Biochemist: A loop proline, flanked by methionine and tyrosine, marks this site on beta-lactoglobulin from Notamacropus eugenii. We have a helical minibinder of 93 residues against it.

The target is: VENIRSKNDLGVEKFVGSWYLREAAKTMEFSIPLFDMDIKEVNLTPEGNLELVLLEKADRCVEKKLLLKKTQKPTEFEIYISSESASYTFSVMETDYDSYFLFCLYNISDREKMACAHYVRRIEENKGMNEFKKILRTLAMPYTVIEVRTRDMCHV

The starting binder is: SLKEFIEELYKKVKDDVDDDELEDFFQTLFKYMEEYYENAKNEEDKKKYKKVYKLLRQAYRLLAQKILSEGDDREKIRKKIMDKILEILKVLQ

The two are predicted to dock like this:
Amino acid sequence: VENIRSKNDLGVEKFVGSWYLREAAKTMEFSIPLFDMDIKEVNLTPEGNLELVLLEKADRCVEKKLLLKKTQKPTEFEIYISSESASYTFSVMETDYDSYFLFCLYNISDREKMACAHYVRRIEENKGMNEFKKILRTLAMPYTVIEVRTRDMCHV
Amino acid sequence: SLKEFIEELYKKVKDDVDDDELEDFFQTLFKYMEEYYENAKNEEDKKKYKKVYKLLRQAYRLLAQKILSEGDDREKIRKKIMDKILEILKVLQ
Repeated sequence: VENIRSKNDLGVEKFVGSWYLREAAKTMEFSIPLFDMDIKEVNLTPEGNLELVLLEKADRCVEKKLLLKKTQKPTEFEIYISSESASYTFSVMETDYDSYFLFCLYNISDREKMACAHYVRRIEENKGMNEFKKILRTLAMPYTVIEVRTRDMCHV
Repeated sequence: SLKEFIEELYKKVKDDVDDDELEDFFQTLFKYMEEYYENAKNEEDKKKYKKVYKLLRQAYRLLAQKILSEGDDREKIRKKIMDKILEILKVLQ
């Protein structure tokens, strides 16, 4: 198991594939509806960016695409959110690539607009829960439980 | 009620319950704060609940510091947490 913090590296190609939302946390100021969606695919672009294909459950499953632009820091990406006319930093906090990854998303200009999420490769996976709790404690983040196991999931 | 839940928080801190139990209770209160804020009937109540939310986060930051502390520092932080909770109760008067 690789600990991304100890290496200051991110194997971006190892992220490809699908991820299920396990749990998330946000501040009251965070209003983007990103954190009720599974990730259908993570794709690596020729430019070295990541493309997330998100799968939203509404009346039916709808795909949404987000471009994560690489930055000088290998664990940080930039996302532009047009509805807010604002840029956010997407920061990969911890991953073992095979089971879970943890990230936080925050508005570059307003750090009170922040959310963090715990994604897993398999719905029954529990790896990363202790690490997520530690991240939330460090950031004094309210913990919002999303019970992926009890929700209908989009199938594609 | 919210006031009763905050009074229960005060008691737990005063009784020096273990850090994990206290952290779990803080997280339960944050969930309730979200509900109180969403269900507020007027802007005055929304403003009050947002103020309580901000103070509750400050108290939680102090708990995070307490978890990383030892000896006399833990007691000093516990008293700071109690002071912050008294501020919250004043808002809820």

Structural biologist: All structures here are computed, and each effect on binding is a judgment of the modelled interface rather than a measurement. Every variant is made from and compared with the parent, the best design so far. Residues belong to the binder unless I assign them to the target.

Biochemist: What does Phe30Tyr/Glu34Leu do in helix 2?

Structural biologist: Phe30 rests on target Pro142, and Glu34 forms a salt bridge with target Lys26. Predicted binding is essentially unchanged, so the parent stays. Tyr30 keeps the proline contact, Leu34 meets target Thr144, and Lys50 reaches target Met28. The bridge seems replaceable.

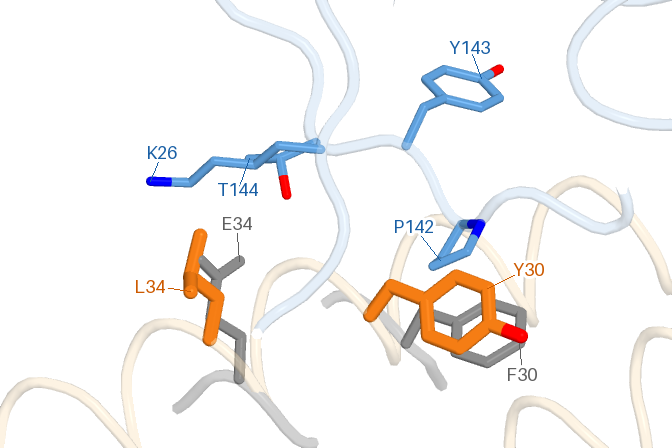
Glu34Leu and Phe30Tyr near target Lys26, Pro142 and Thr144, with old side chains gray, new ones orange and target residues blue. In every panel, a dashed line is a polar contact in that particular model; some don't hold up in repeat predictions, and the text doesn't count them.

Biochemist: And Phe25Tyr/Gln27Met?

Structural biologist: Phe25 has no stable target contact. Gln27 lies against target Pro142 and Tyr143 and hydrogen-bonds to the target backbone at Met141 and Tyr143. The pair is predicted to improve binding and becomes the parent. Met27 keeps the packing without those bonds, while Tyr25 stays off the interface. Lys50 gains target Glu29, and Arg57 leaves the proline. A flexible, nonpolar chain may suit these rings, though neither substitution is tested alone.

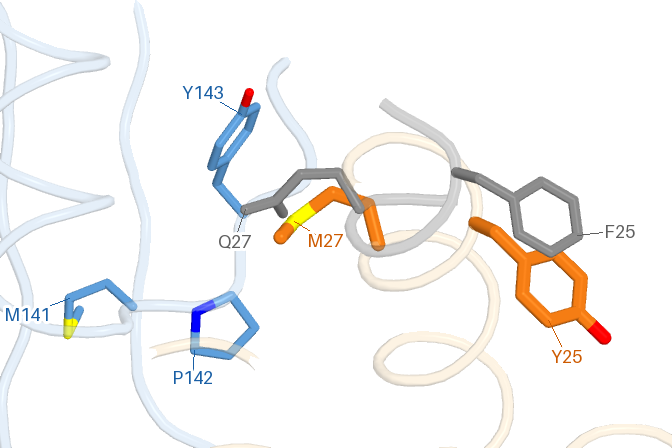
Gln27Met and Phe25Tyr, with target Met141, Pro142 and Tyr143.

Biochemist: How about Phe30His/Arg61Val?

Structural biologist: Phe30 covers target Pro142, and Arg61, in helix 3, touches target Ala140. Predicted binding is greatly reduced. Both replacements keep those contacts, but Tyr53 loses the proline, Ile67 loses target Arg137, and Arg57 loses its salt bridge to target Glu112. The smaller side chains may let helix 3 settle differently.

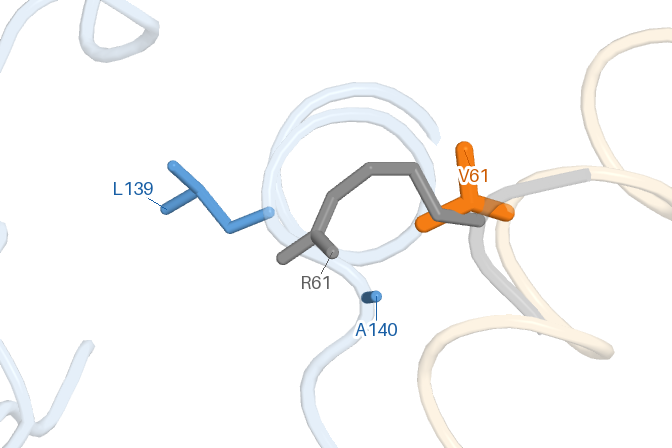
Arg61Val beside target Leu139 and Ala140.

Biochemist: What happens with Glu34Asp/Tyr37His?

Structural biologist: Glu34 pairs with target Lys26, and Tyr37, a turn further along, leans on target Met28. The variant is predicted to be neutral and is not kept. His37 holds the methionine, while the shorter Asp34 only grazes it and loses the bridge, which again looks dispensable.

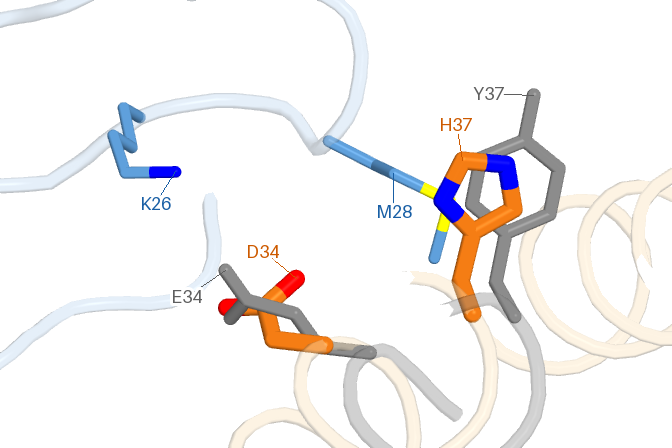
Glu34Asp and Tyr37His, with target Lys26 and Met28.

Biochemist: And Met27Asn/Lys80Gln?

Structural biologist: Met27 sits against target Pro142 and Tyr143; Lys80, in helix 4, has no lasting target contact. This is predicted to impair binding. Asn27 touches the tyrosine and hydrogen-bonds to its backbone but loses the proline, and Gln80 remains uninvolved. Nonpolar coverage probably matters more at position 27 than a hydrogen bond.

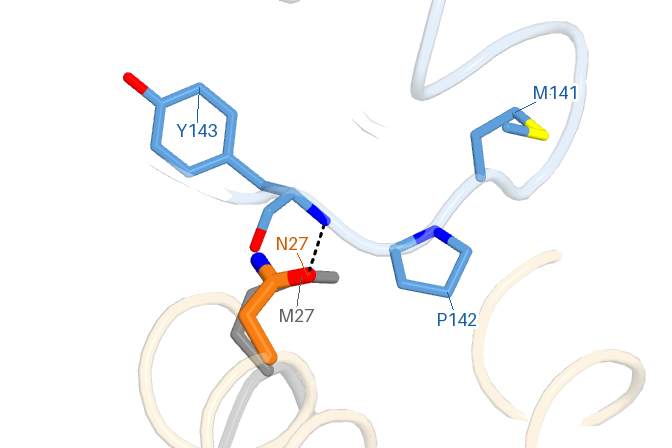
Met27Asn beside target Met141, Pro142 and Tyr143.

Biochemist: What about Glu23Gln/Glu34Trp?

Structural biologist: These helix 2 glutamates form salt bridges with target Arg137 and Lys26, respectively. Predicted binding is reduced. Gln23 still touches the arginine, whose bridge passes to Asp20, and Trp34 lies on target Met28. Among other shifts, Arg57 loses its backbone bond to target Leu139. Since the bridge at 34 seems expendable, the cost may come from neutralizing position 23 or from tryptophan's bulk.

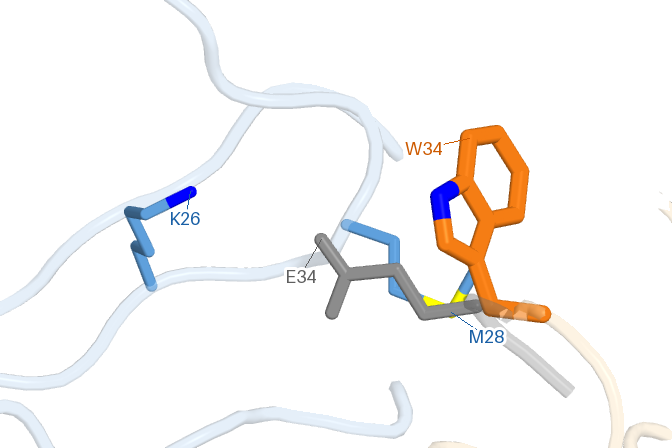
Glu34Trp near target Lys26 and Met28.

Biochemist: How does Phe30Arg/Lys50Leu fare?

Structural biologist: Phe30 contacts target Pro142, and Lys50, in helix 3, contacts target Glu29. The pair is predicted to be strongly deleterious. The binder cannot be placed reliably, so there are no new contacts to read. Putting a charge against the proline while removing one beside the glutamate could be costly on both sides.

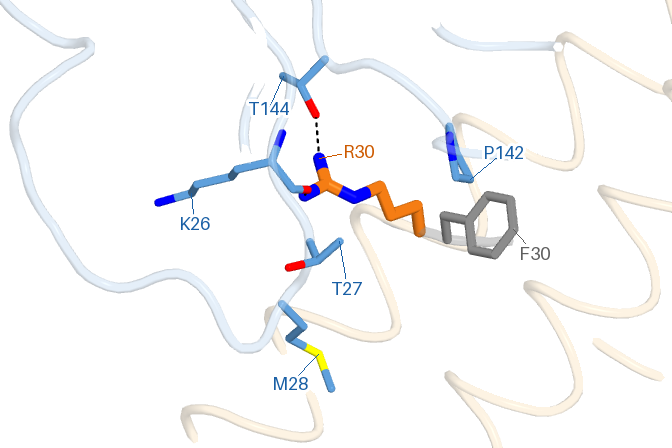
Phe30Arg with target Lys26, Met28 and Pro142.

Biochemist: And Arg57Leu/Arg61Ile?

Structural biologist: Arg57, in helix 3, bridges to target Glu112 and hydrogen-bonds to the target backbone at Leu139 and Ala140. Arg61 touches that alanine too. Predicted binding is sharply reduced, and no dependable arrangement emerges. Leucine's side chain supplies neither charge nor hydrogen bonds, a likely cause, although Ile61 may contribute.

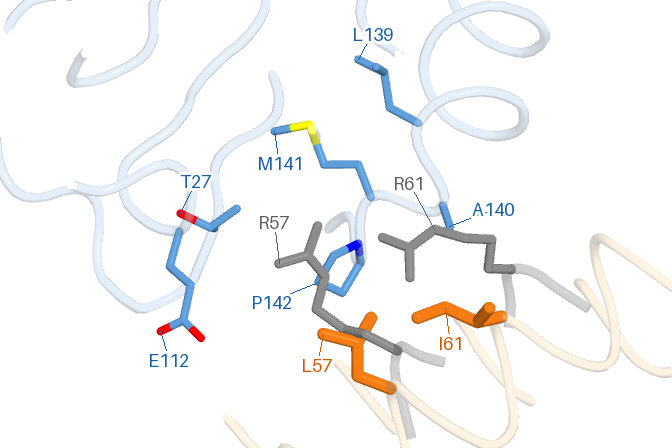
Arg57Leu and Arg61Ile, with target Glu112, Leu139 and Ala140.

Biochemist: What of Phe30Ile/Arg57Leu?

Structural biologist: That replaces the ring on target Pro142 and the arginine linking target Glu112, Leu139 and Ala140. It is predicted to impair binding severely, leaving the complex uncertain. Arg61 is intact here, which adds suspicion to Arg57Leu, but branched isoleucine may also be a poor substitute for a flat ring.

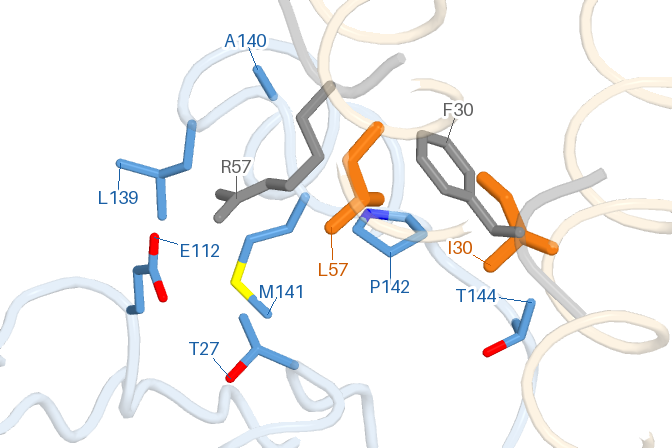
Arg57Leu and Phe30Ile, with target Glu112, Ala140 and Pro142.

Biochemist: And Glu23Trp/Arg61Leu?

Structural biologist: Glu23 pairs with target Arg137, while Arg61 lies along target Ala140. Predicted binding is greatly reduced, with no trustworthy placement of the binder. Trading a charge partner for a bulky ring could explain it, but I cannot separate that from the leucine.

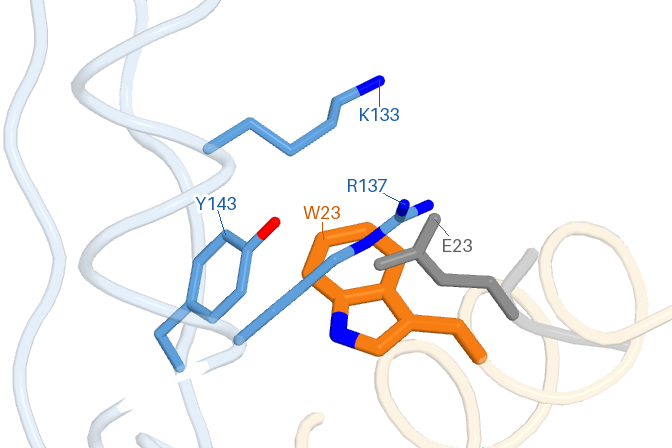
Glu23Trp near target Lys133, Arg137 and Tyr143.

Biochemist: What does Phe30Tyr/Tyr60Asp do?

Structural biologist: Phe30 meets target Pro142, and Tyr60, in helix 3, spans target Arg137 and Ala140. The variant is predicted to be highly deleterious, and its docking is unresolved. Tyr30 is tolerated alongside Leu34, so Asp60 is the likelier cause: it removes a broad surface and may bury a charge.

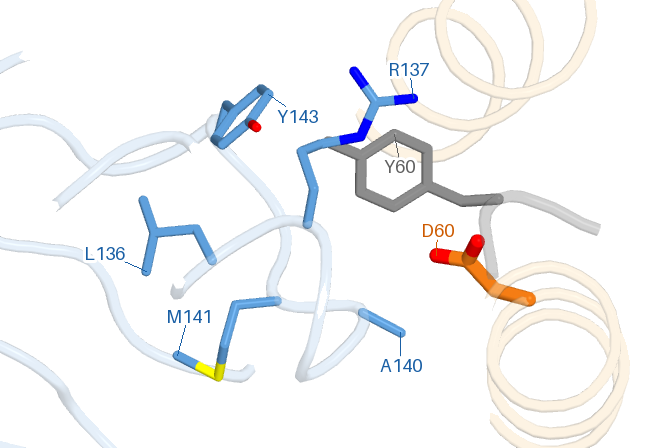
Tyr60Asp with target Arg137, Ala140 and Tyr143.

Biochemist: How about Met33Val/Lys47Glu?

Structural biologist: Met33, in helix 2, only brushes target Met28, and Lys47, in helix 3, has no persistent target contact. Predicted binding is improved, making this the parent. Neither replacement adds a contact itself. However, Lys50 now forms a salt bridge with target Glu29, Arg57 bonds to the backbone of target Arg111, and Tyr53 trades target Pro142 for target Thr27. The benefit looks indirect, perhaps from a shift in helix packing, and could come from either substitution.

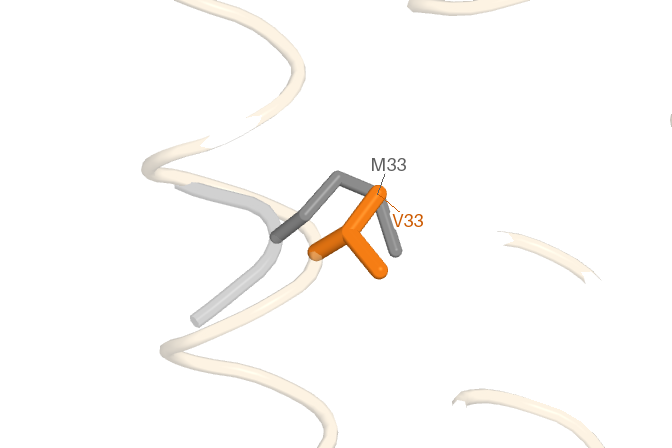
Met33Val, with no target residue near enough to be drawn.

Biochemist: And Leu2Tyr/Glu34Met?

Structural biologist: Leu2, in helix 1, is off the interface. Glu34 bridges to target Lys26 and touches target Met28. This pair is predicted to impair binding. Tyr2 stays uninvolved, Met34 spreads over target Met28, Pro142 and Thr144, and Glu23 gains a bridge to target Lys133. Yet Lys50 loses target Glu29 and Tyr53 loses target Thr27, which may outweigh the gains.

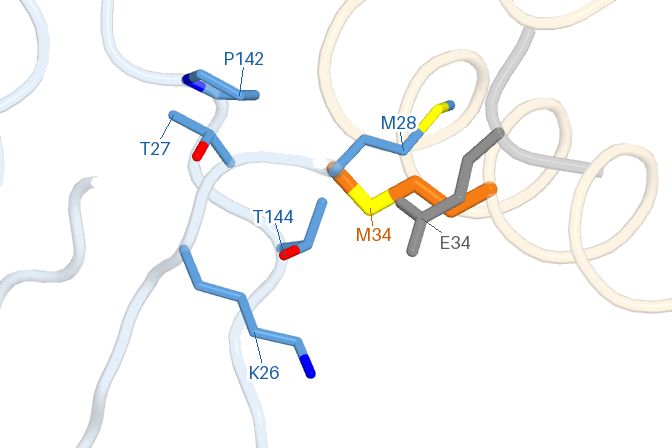
Glu34Met among target Lys26, Met28, Pro142 and Thr144.

Biochemist: What happens with Met27Ile/Tyr60Val?

Structural biologist: Met27 covers target Pro142 and Tyr143, and Tyr60 rests on target Ala140. Predicted binding is markedly reduced. Ile27 keeps only the tyrosine, and Val60 still reaches the alanine. The newly acquired Lys50 bridge and Arg57 bond disappear. Both replacements branch close to the backbone and have less reach, so being nonpolar is apparently not enough.

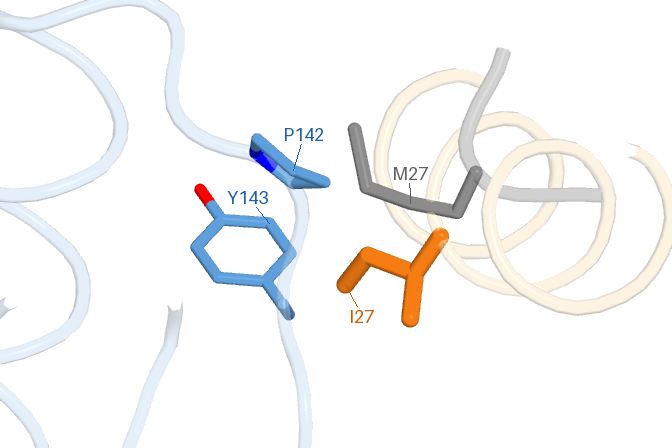
Met27Ile beside target Pro142 and Tyr143.

Biochemist: And Glu23Tyr/Arg57Phe?

Structural biologist: Glu23 pairs with target Arg137. Arg57 pairs with target Glu112 and bonds to the target backbone at Arg111, Leu139 and Ala140. The combination is predicted to be severely deleterious and yields no reliable complex. Aromatic rings presumably cannot replace this charged network.

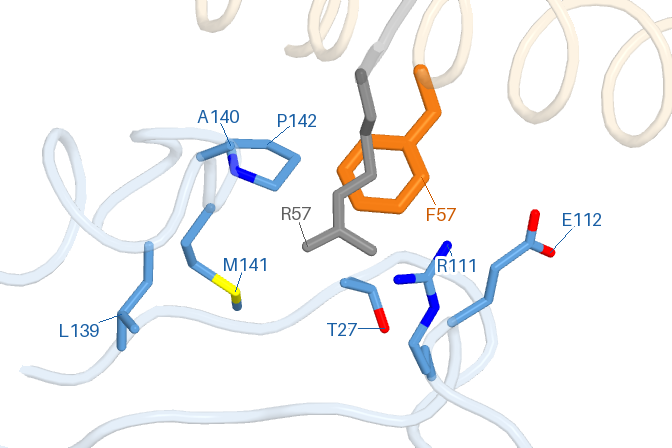
Arg57Phe with target Arg111, Glu112, Leu139 and Ala140.

Biochemist: What about Tyr37Phe/Tyr49Met?

Structural biologist: Tyr37 presses on target Met28, which Tyr49, in helix 3, merely skims. The variant is predicted to be beneficial and becomes the parent. Both replacements keep those roles, and Tyr60 regains target Arg137. Less polar surroundings may suit the target methionine, but the contacts do not clearly explain the gain.

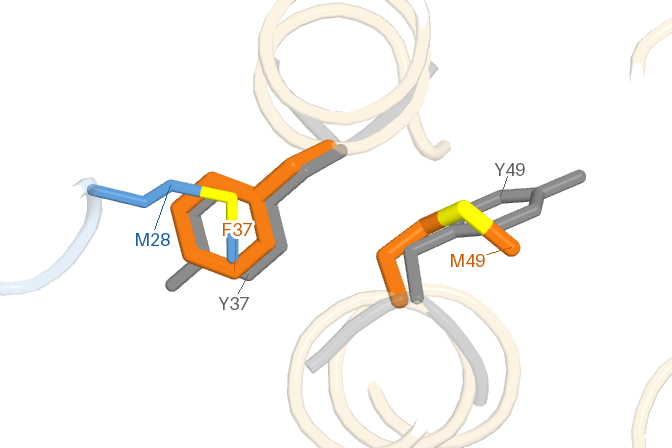
Tyr37Phe and Tyr49Met around target Met28.

Biochemist: How does Phe37Val/Lys51Glu fare?

Structural biologist: Phe37 lies on target Met28; Lys51, in helix 3, has no regular target partner. Predicted binding is strongly reduced. Val37 still touches the methionine, and Glu51 finds no partner. Asp20 gains a bridge to target Arg137, but Lys50 loses target Glu29 and Tyr53 loses target Thr27. Valine may be too small, and the new acid may draw Lys50 away.

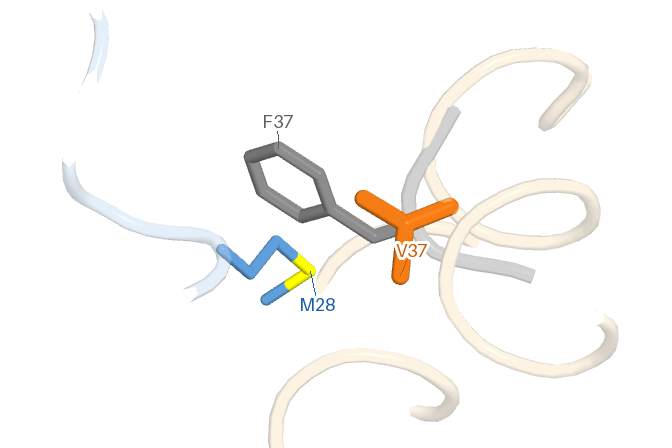
Phe37Val beside target Met28.

Biochemist: And Phe37Val/Arg61Gly?

Structural biologist: The original residues touch target Met28 and Ala140, respectively. This is predicted to impair binding, though less than the previous variant. Val37 keeps its contact, Gly61 scarcely reaches the alanine, and Tyr60 and Ile67 both lose target Arg137. Thinner packing is a plausible cause. Both Val37 variants fall below the parent, but the difference between them suggests that the accompanying substitution matters.

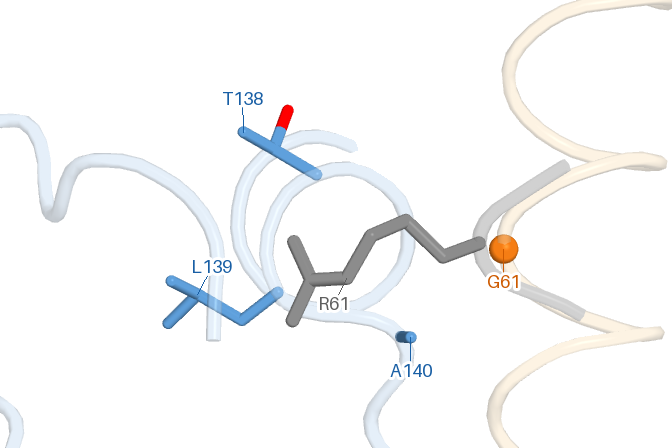
Arg61Gly near target Thr138, Leu139 and Ala140.

Biochemist: Which design is best overall?

Structural biologist: The one carrying Phe25Tyr/Gln27Met/Met33Val/Tyr37Phe/Lys47Glu/Tyr49Met. Its predicted binding is greatly improved over the start, and its interface is modelled with confidence.

Its sequence is: SLKEFIEELYKKVKDDVDDDELEDYFMTLFKYVEEYFENAKNEEDKEKMKKVYKLLRQAYRLLAQKILSEGDDREKIRKKIMDKILEILKVLQ

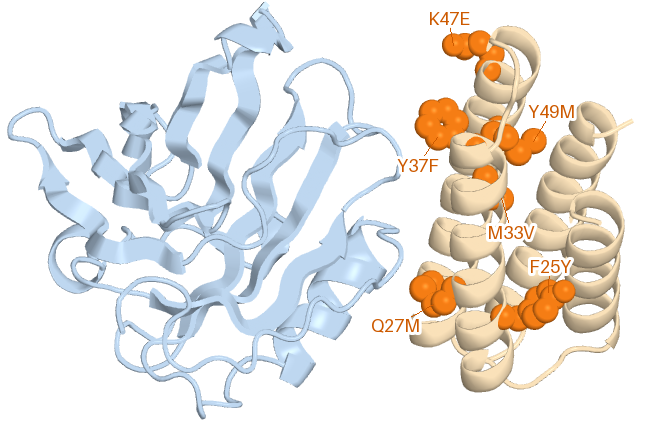
The final complex, with the target pale blue, the binder pale orange and side chains that differ from the start as orange spheres.

Biochemist: So what does this target want from a binder?

Structural biologist: The predictions favor nonpolar packing from helices 2 and 3, supported by specific charge pairs. They prefer methionine at 27 against target Pro142 and Tyr143, phenylalanine or perhaps tyrosine at 30 on that proline, and a ring at 37, phenylalanine in the best design, on target Met28. Tyr53 also contacts that methionine and bonds to its backbone, while Tyr60 covers target Arg137 and Ala140, with Arg61 alongside.

Among charges, they favor arginine at 57 for target Glu112 and the nearby backbone, glutamate at 23 for target Arg137, and lysine at 50 for target Glu29. Position 34 can do without its salt bridge, although variants with tryptophan or methionine there fare worse.

Because the substitutions come in pairs, these individual preferences remain inferences. On that basis, the predictions argue against hydrophobic replacements at 23 or 57, a charge at 30, and shorter side chains at 27, 60 or 61.